# Reshaping a minibinder along the helices of FliT

The surface this binder covers on FliT, a bacterial flagellar protein, is a long stretch of neighboring helices. Leucine, methionine and aromatic side chains form greasy patches, interspersed with arginines, lysines and acidic residues. The binder, a 74-residue miniprotein, lays its long first helix across this surface and adds contacts from its second.

Target sequence: MASGAKLLALYDAILAISQQMREHAQADEWDALVDKELERRQLVAALRTELEIAPSPLNPAEQTQSETTIKAILSLDEETRKLAERWMGELGEKLGSIKTSRRLQNTYLAP

Starting binder: MRFEEEEEEEEEEREERRFLRLLIILRRFRKMIDLTKFLLRLFISLAKEGGGGDGAEEEVQRLEARLARLERFQ

Predicted complex (target, then binder):
Amino acid sequence: MASGAKLLALYDAILAISQQMREHAQADEWDALVDKELERRQLVAALRTELEIAPSPLNPAEQTQSETTIKAILSLDEETRKLAERWMGELGEKLGSIKTSRRLQNTYLAP
Amino acid sequence: MRFEEEEEEEEEEREERRFLRLLIILRRFRKMIDLTKFLLRLFISLAKEGGGGDGAEEEVQRLEARLARLERFQ
């Protein structure tokens, strides 16, 4: 398979998983989201490897397509993040504990 | 008397398991942000190399501002 086609296929697979993650966040299915994030992490590792093996493999049309796909992935990630932040805030209020809220902040927002 | 102590211990164990599950989920969200930063840096690099089109400079500046916000968030 040509190196450019493999990169575009990886971007598309990451996009598909990112769409599933957003759907899980919308449905409050956080365990499923975690499972999908692990799958996505493997594809991102494969992407890193492909970029090291064949730097600059994309022609201009393929690069435009990759930028469109990456932009879509980033948009989905922003939406998923906002949903997760809202859920974490609601969870902290319902638990009513400064200790619990501090642990949530340290886990998610720690430097 | 012992039944009452066992009920309290069982409830505390359930609450601890719920809390630990929440911590695992939240730690995975931190990893999601790390991957987002990687993809964002990659996209900025590609936009700079693919270069030159109208709006490319504005998009790069917008993307860099987004990256800076994510870095301050963490």

All structures and binding effects here are model predictions, and experiments might tell a different story. Each mutant is built from the current lead and compared with it, beginning with the starting binder. Mutation labels always refer to the binder.

## 1. M32F and A56R

This pair ranks better and becomes the current lead. The binder's Met32, in the first helix, lies against FliT's Met21, Thr80 and Arg81. Phe32 keeps Met21 and Thr80, and trades Arg81 for the target's Arg40 and Asp77. A broad ring plausibly suits a site built from methionine and the carbon portions of polar side chains.

On the second helix, Ala56 has no lasting contact, whereas Arg56 forms a salt bridge with FliT's Glu67. Either mutation could account for the gain.

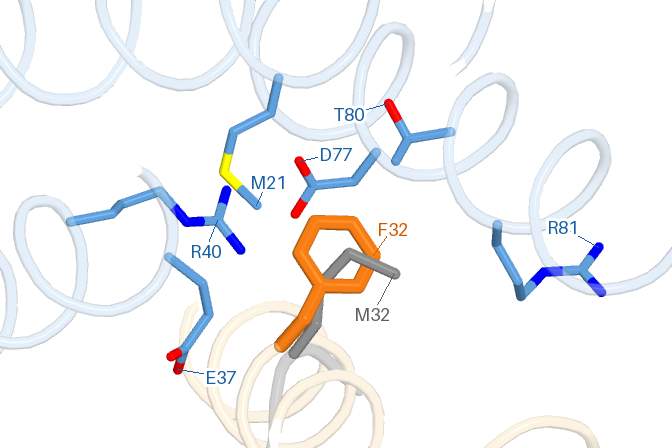
M32F, with the old side chain in gray, the new one in orange, and FliT's Met21, Glu37, Arg40, Asp77, Thr80 and Arg81 in blue. Dashes in these pictures mark polar contacts in a single prediction; only those that persist from model to model count as bonds in the text.

## 2. F19A, I25M, L35E and R69E

Predicted binding is stronger, and all four mutations pass into the current lead. The binder's Leu35 rests against FliT's Arg40, Arg41 and Val44. Glu35 forms salt bridges with both arginines and still touches the valine, though it sits near the target's like-charged Glu37. On the second helix, Glu69 pairs with FliT's Arg81, where Arg69 had no regular partner.

Met25 keeps the contacts Ile25 made with the target's Trp30 and Trp87, exchanging Val34 for Met88. Ala19 touches FliT's Leu104, while Phe19 was unengaged in the previous lead. Charge matching is an attractive explanation, but the mutations share the credit.

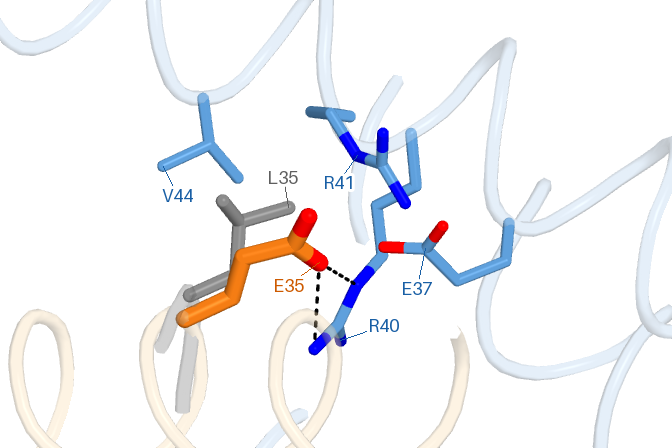
L35E beside FliT's Glu37, Arg40, Arg41 and Val44.

## 3. L23M and R27L

The combination is predicted to be neutral, so the current lead stays. The binder's Leu23 touches FliT's Leu104 and Tyr108, and Arg27 grazes the same tyrosine. Neither replacement holds a contact, which suggests that this end of the target contributes little. The bridge from the binder's Glu69 to FliT's Arg81 also disappears without an evident cost.

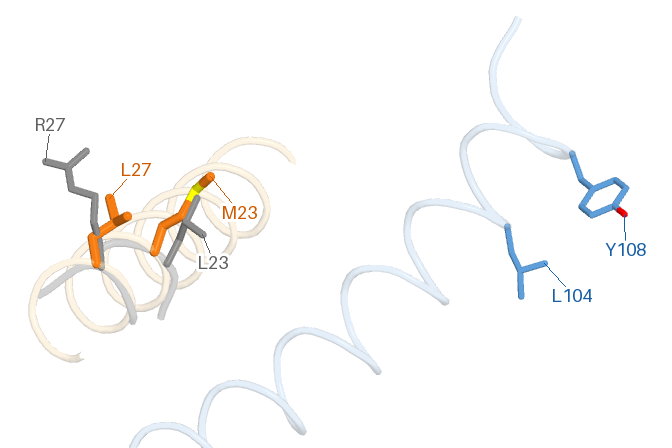
L23M and R27L with the target's Leu104 and Tyr108.

## 4. F32E, F38E, F43N and L46Q

This mutant ranks far worse and is dropped. In the current lead, Phe32 fills the site around FliT's Met21, and Phe38 covers the target's Val44, Leu47 and Arg48. The binder's Phe43 lies against FliT's Glu67, Ile70, Lys71 and Leu74, while the backbone of Leu46 hydrogen-bonds to the target's Gln63.

The mutant cannot be placed reliably on FliT, so its contacts are unknown. Making so much of the binding face polar probably removes the hydrophobic burial that holds it there, although no single mutation can be blamed.

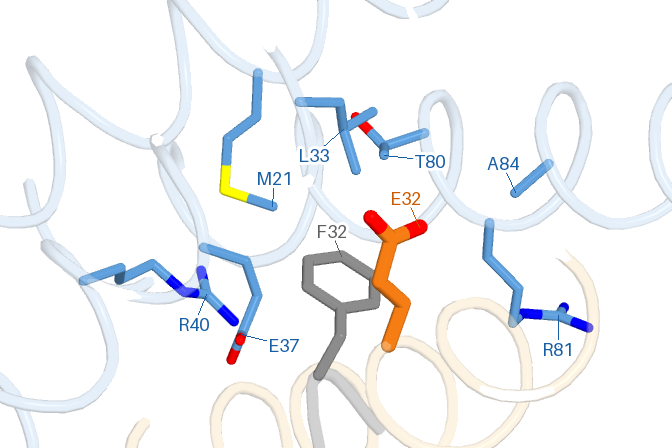
F32E, with the mutant laid onto the earlier design's pose, near FliT's Met21, Leu33, Glu37, Arg40, Thr80, Arg81 and Ala84.

## 5. L46P

Predicted binding is much weaker, and the current lead keeps its leucine. The backbone hydrogen bond from the binder's Leu46 to FliT's Gln63 is gone, with Pro46 only brushing the target's Gln63 and Glu67. The binder's Leu42 also loses touch with FliT's Ile70. Proline has no backbone NH and fits poorly within helices, so it probably distorts this end of the first helix, affecting more than its own contacts.

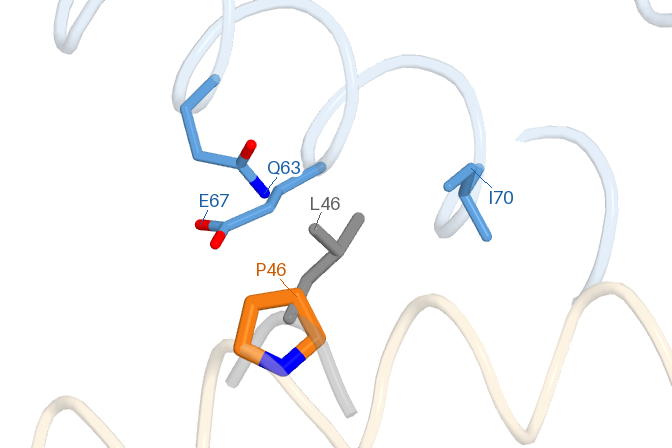
L46P next to FliT's Gln63, Glu67 and Ile70.

## 6. E15D, L23I, M25K and D34E

Together these rank about level with the current lead and are not kept. Lys25 gives up the contacts Met25 made with FliT's Trp30 and Met88, but stays against Trp87 and gains a salt bridge to the target's Asp31. Lysine's carbon chain and charged tip may allow a fair trade.

Ile23 extends the contacts of Leu23 to FliT's Leu95, Gln105 and Leu109. Asp15 touches the target's Ile98 where Glu15 engaged Leu95 and Gly96, and Glu34 loses the faint contact between Asp34 and FliT's Arg48.

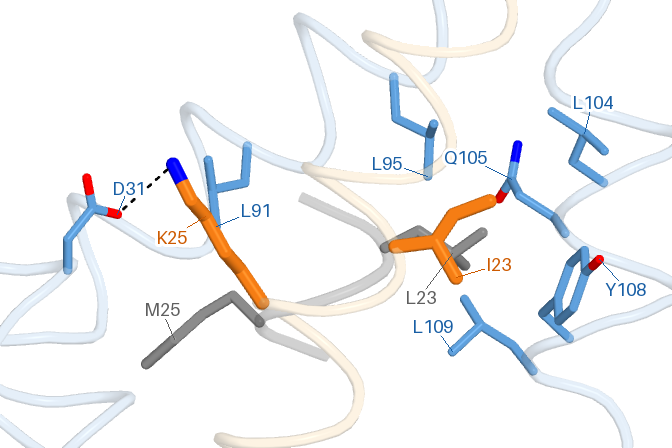
M25K and L23I with the target's Asp31, Leu91, Leu95, Leu104, Gln105, Tyr108 and Leu109.

## 7. R18Y

Predicted binding is essentially unchanged, and Arg18 stays. That arginine leans on FliT's Leu91, while Tyr18 also reaches the target's Lys94 and Ile98. The binder's Glu15 gains a salt bridge to FliT's Arg102 as well. The contacts alone do not explain why this wider footprint brings no benefit.

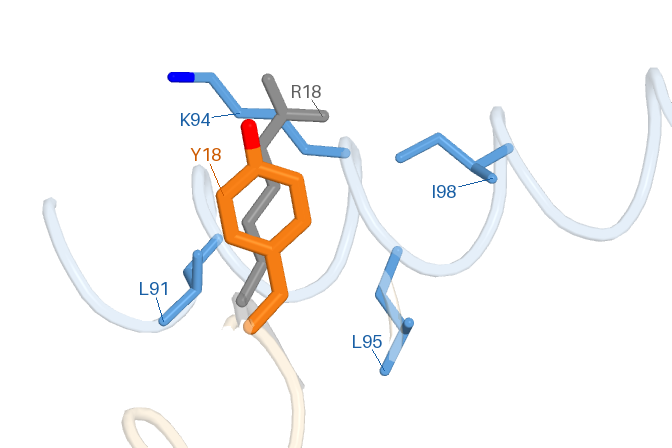
R18Y alongside FliT's Leu91, Lys94, Leu95 and Ile98.

## 8. M1R

This mutation is predicted to be neutral and is left behind. Neither methionine nor arginine at the binder's N-terminus makes lasting contact with FliT, so the added charge has no obvious partner.

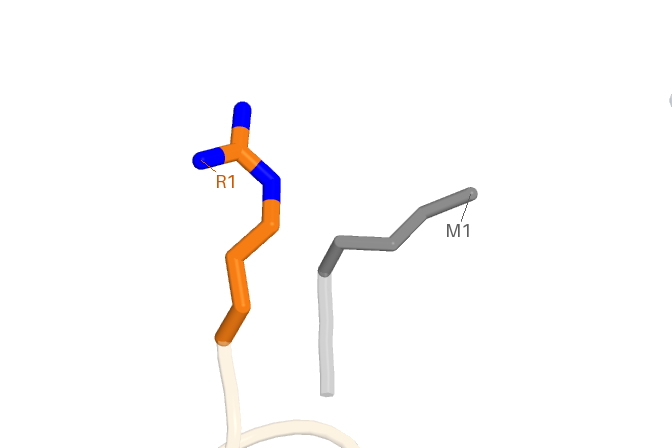
M1R, with no target residue close enough to be drawn.

## 9. L23Y and K31E

The mutant ranks about the same, leaving the current lead in place. Tyr23 loses the contacts Leu23 made with FliT's Leu104 and Tyr108, again without apparent cost. The binder's residue 31 touches the target's Arg41 as either lysine or glutamate. Reversing the charge looks attractive on paper, but no salt bridge forms.

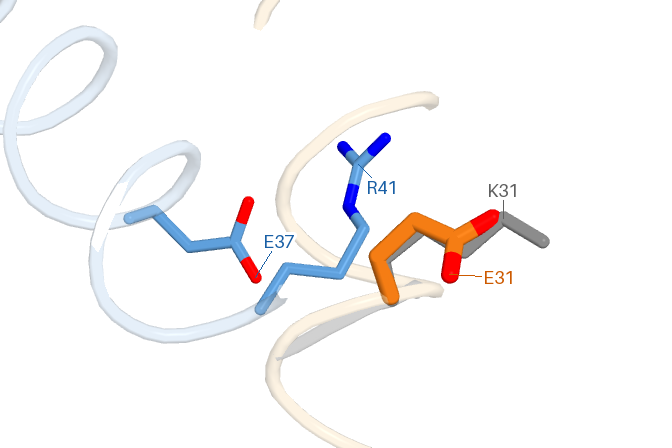
K31E near the target's Glu37 and Arg41.

## 10. R21E, D34N, E35S and L42D

These mutations are predicted to be strongly deleterious as a group, and none is kept. Ser35 hydrogen-bonds to FliT's Glu37 but lacks the salt bridges Glu35 made with the target's Arg40 and Arg41. The binder's Leu42 nestles among FliT's Tyr11, Leu51 and Ile70, whereas Asp42 pairs with the target's Arg48 instead. Positions 21 and 34 lose only glancing contacts.

Removing salt bridges while bringing a charge to a hydrophobic patch could explain the drop, but the two effects cannot be separated here.

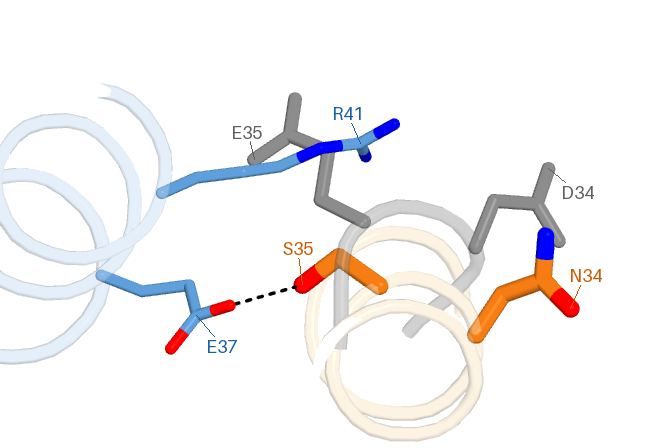
E35S and D34N, with the old binder laid onto the new pose, near FliT's Glu37 and Arg41.

## 11. E16A, L39I, L42N and R56Q

Predicted binding holds roughly steady, and the current lead is retained. Asn42 replaces the hydrophobic contacts of Leu42 with a hydrogen bond to FliT's Tyr11. Ile39 settles against the target's Leu74, which Leu39 only skimmed. Ala16 and Gln56 lose the salt bridges their predecessors made with FliT's Arg103 and Glu67, respectively.

Neither bridge appears essential, and position 42 can take an uncharged polar residue, at least in this company.

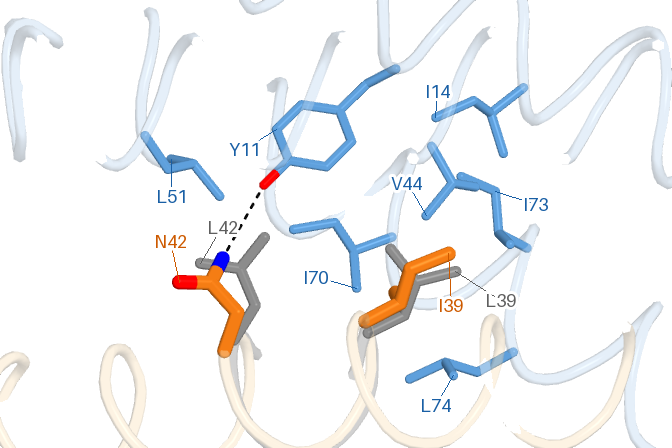
L39I and L42N among FliT's Tyr11, Ile14, Val44, Leu51, Ile70, Ile73 and Leu74.

## 12. R28I, F32Q, L39V and E59Y

This set ranks far worse and is discarded, with no trustworthy bound arrangement to inspect. It removes the binder's Phe32 from the site around FliT's Met21, and Glu59 from its salt bridge with the target's Lys71. It also replaces Arg28, which touches FliT's Val34, and the loosely engaged Leu39.

As in mutant 4, a polar residue at position 32 accompanies the collapse. That makes the lost ring a suspect, though the other mutations may contribute.

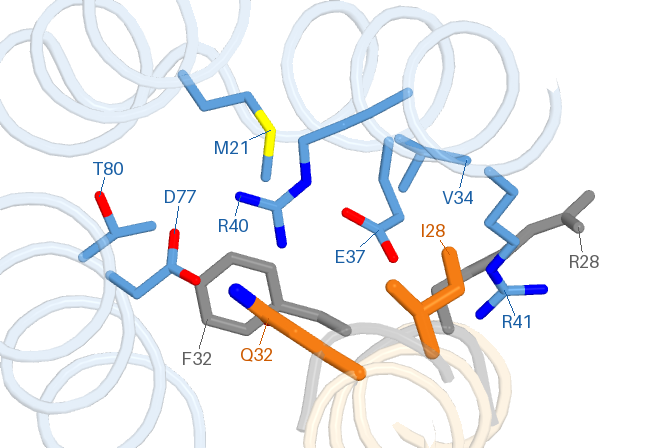
F32Q and R28I with the target's Met21, Val34, Glu37, Arg40, Arg41, Asp77 and Thr80.

## 13. E69P

Predicted binding is weaker, so Glu69 remains. Proline removes the salt bridge to FliT's Arg81, and the binder's neighboring Leu70 loses contact with that arginine too. Since the bridge vanished in mutant 3 without an overall penalty, disruption of the second helix may matter more than the missing charge.

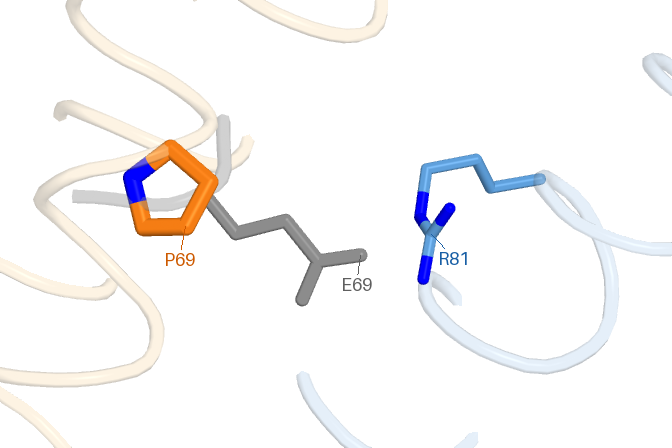
E69P beside FliT's Arg81.

## 14. R28F

This mutation is predicted to be beneficial and joins the current lead. The binder's Arg28 touches FliT's Val34 but sits close to the target's Arg41, another positive charge. Phe28 keeps Val34 and adds FliT's Leu33 and Glu37, while the binder's Ile24 also comes to rest on Val34.

The gain probably reflects better hydrophobic coverage together with relief of charge repulsion. It comes even though the binder's Glu35 loses its salt bridge to FliT's Arg41.

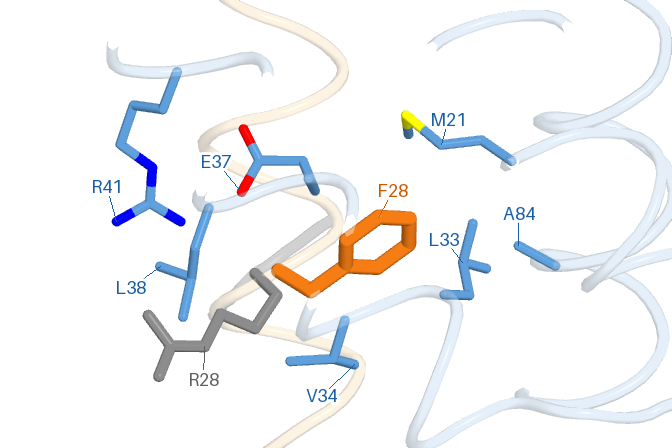
R28F amid the target's Met21, Leu33, Val34, Glu37, Leu38, Arg41 and Ala84.

## 15. R2L and E49A

The pair ranks alongside the current lead and is not adopted. Neither binder position engages FliT before or after mutation, so removing these charges leaves the interface much as it was.

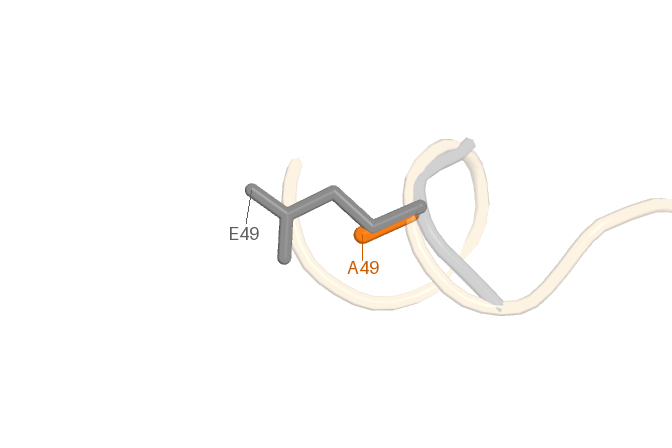
E49A, with no FliT residue near enough to be drawn.

## 16. R18Y

Tested with Phe28 in place, this mutation is again predicted to be neutral and is not kept. The binder's Arg18 now touches FliT's Leu91, Lys94 and Leu95, and tyrosine adds Ile98. Arginine's long side chain may already cover the useful part of this patch.

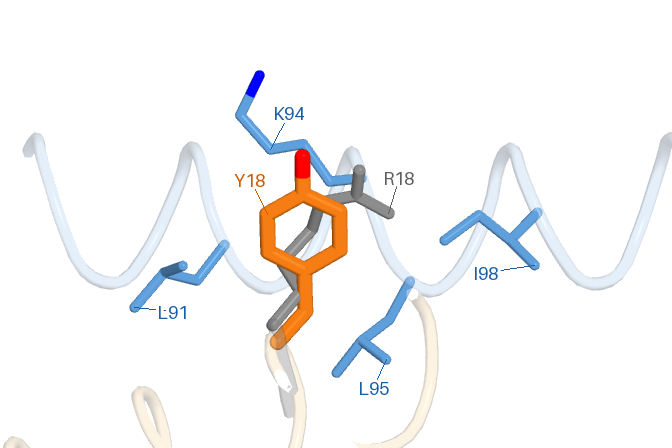
R18Y with FliT's Leu91, Lys94, Leu95 and Ile98.

## 17. R2L and L42V

Predicted binding changes little, and the current lead stands. Binder position 2 remains unengaged. The shorter Val42 keeps contact with FliT's Leu51 but no longer reaches the target's Tyr11 or Ile70. Together with the asparagine in mutant 11, this suggests that the patch need not be fully covered.

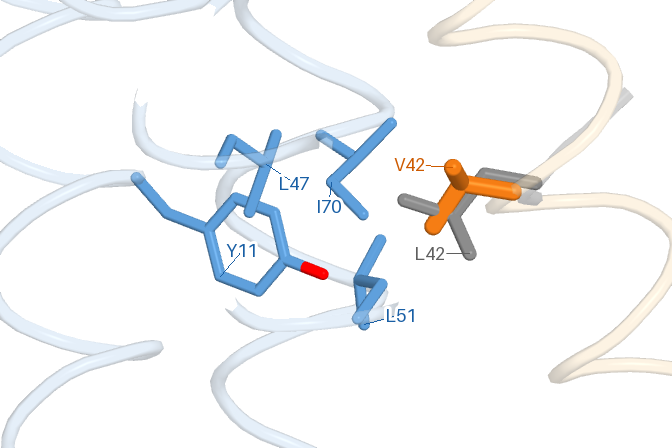
L42V near the target's Tyr11, Leu47, Leu51 and Ile70.

## 18. F32A

The mutant ranks worse, and Phe32 is retained. The ring lies against FliT's Met21, Arg40, Asp77, Thr80 and Arg81, whereas Ala32 offers only a backbone hydrogen bond to the target's Arg40. This single mutation isolates the value of the side chain, presumably because a methyl group leaves the site underfilled. It also fits the losses in mutants 4 and 12.

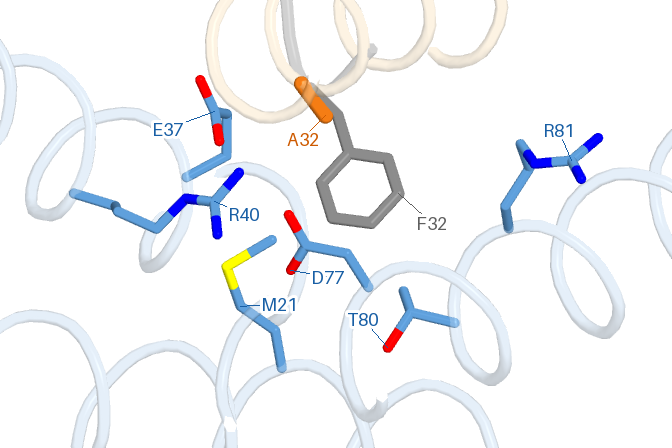
F32A among FliT's Met21, Glu37, Arg40, Asp77, Thr80 and Arg81.

## 19. R18F, L23G, K31A and F38V

The combination is predicted to be neutral and is not carried forward. Phe18 keeps the contacts of Arg18 with FliT's Leu91 and Lys94, swapping Leu95 for Ile98. Binder position 23 is unengaged as either leucine or glycine, and Ala31 only skims the target's Arg41, which Lys31 rested against.

Val38 loses the contact Phe38 made with FliT's Leu47 but retains Val44 and Arg48. A smaller hydrophobic residue seems sufficient there in this combination.

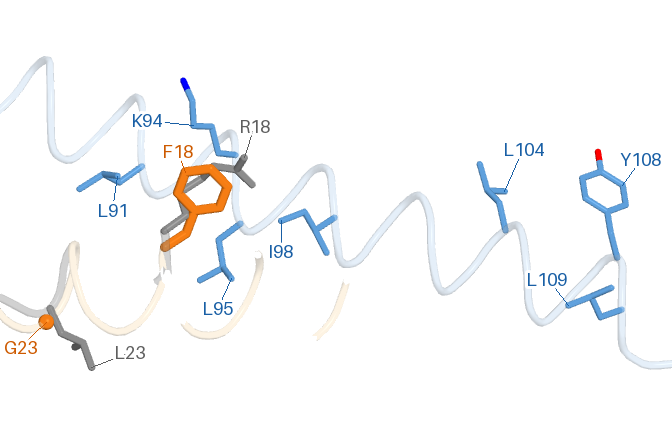
R18F and L23G with FliT's Leu91, Lys94, Leu95, Ile98, Leu104, Tyr108 and Leu109.

## What FliT wants from a binder

The best design overall is mutant 14, carrying F19A, I25M, R28F, M32F, L35E, A56R and R69E. It ranks far better than the starting binder, and its interface is predicted with confidence.

Final binder: MRFEEEEEEEEEEREERRALRLLIMLRFFRKFIDETKFLLRLFISLAKEGGGGDGREEEVQRLEARLAELERFQ

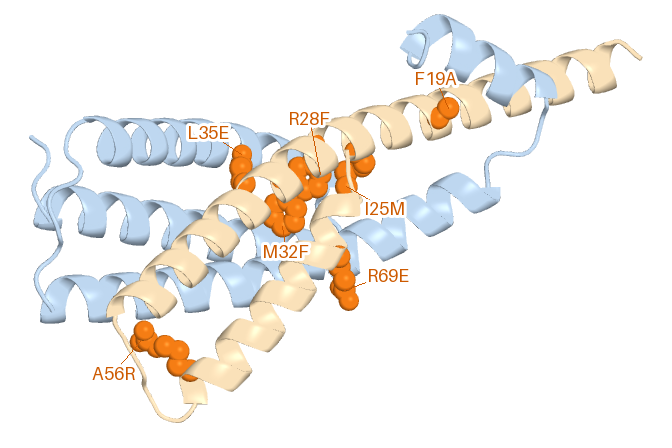
The whole final complex, with FliT in pale blue, the binder in pale orange, and side chains that differ from the start as orange spheres.

The predictions favor large hydrophobic side chains in the middle of the binder's first helix. The clearest cases are Phe32, between FliT's Met21 and Arg81, and Phe28, over the target's Leu33 and Val34. The binder's Leu22, Met25, Leu26 and Phe29 extend this face around FliT's Met88, while Phe38, Leu42 and Phe43 continue it in the other direction. Their individual contributions are less certain, and positions 38 and 42 accept valine in the combinations tried.

Around that face, the favored design matches the target's charges: binder Glu35 pairs with FliT's Arg40, Arg56 with Glu67, Glu59 with Lys71, and Arg66 with Glu78. None of these bridges is shown to be essential by itself. Binder positions 18, 23 and 31 tolerate varied side chains, and added contacts toward FliT's C-terminal end bring no evident predicted gain.

The predictions argue against a small or polar residue at binder position 32, an arginine at 28 beside FliT's Arg41, and proline at the helical positions 46 and 69. They also disfavor making the hydrophobic face broadly polar and, more tentatively, removing the acid at 35 while adding one at 42.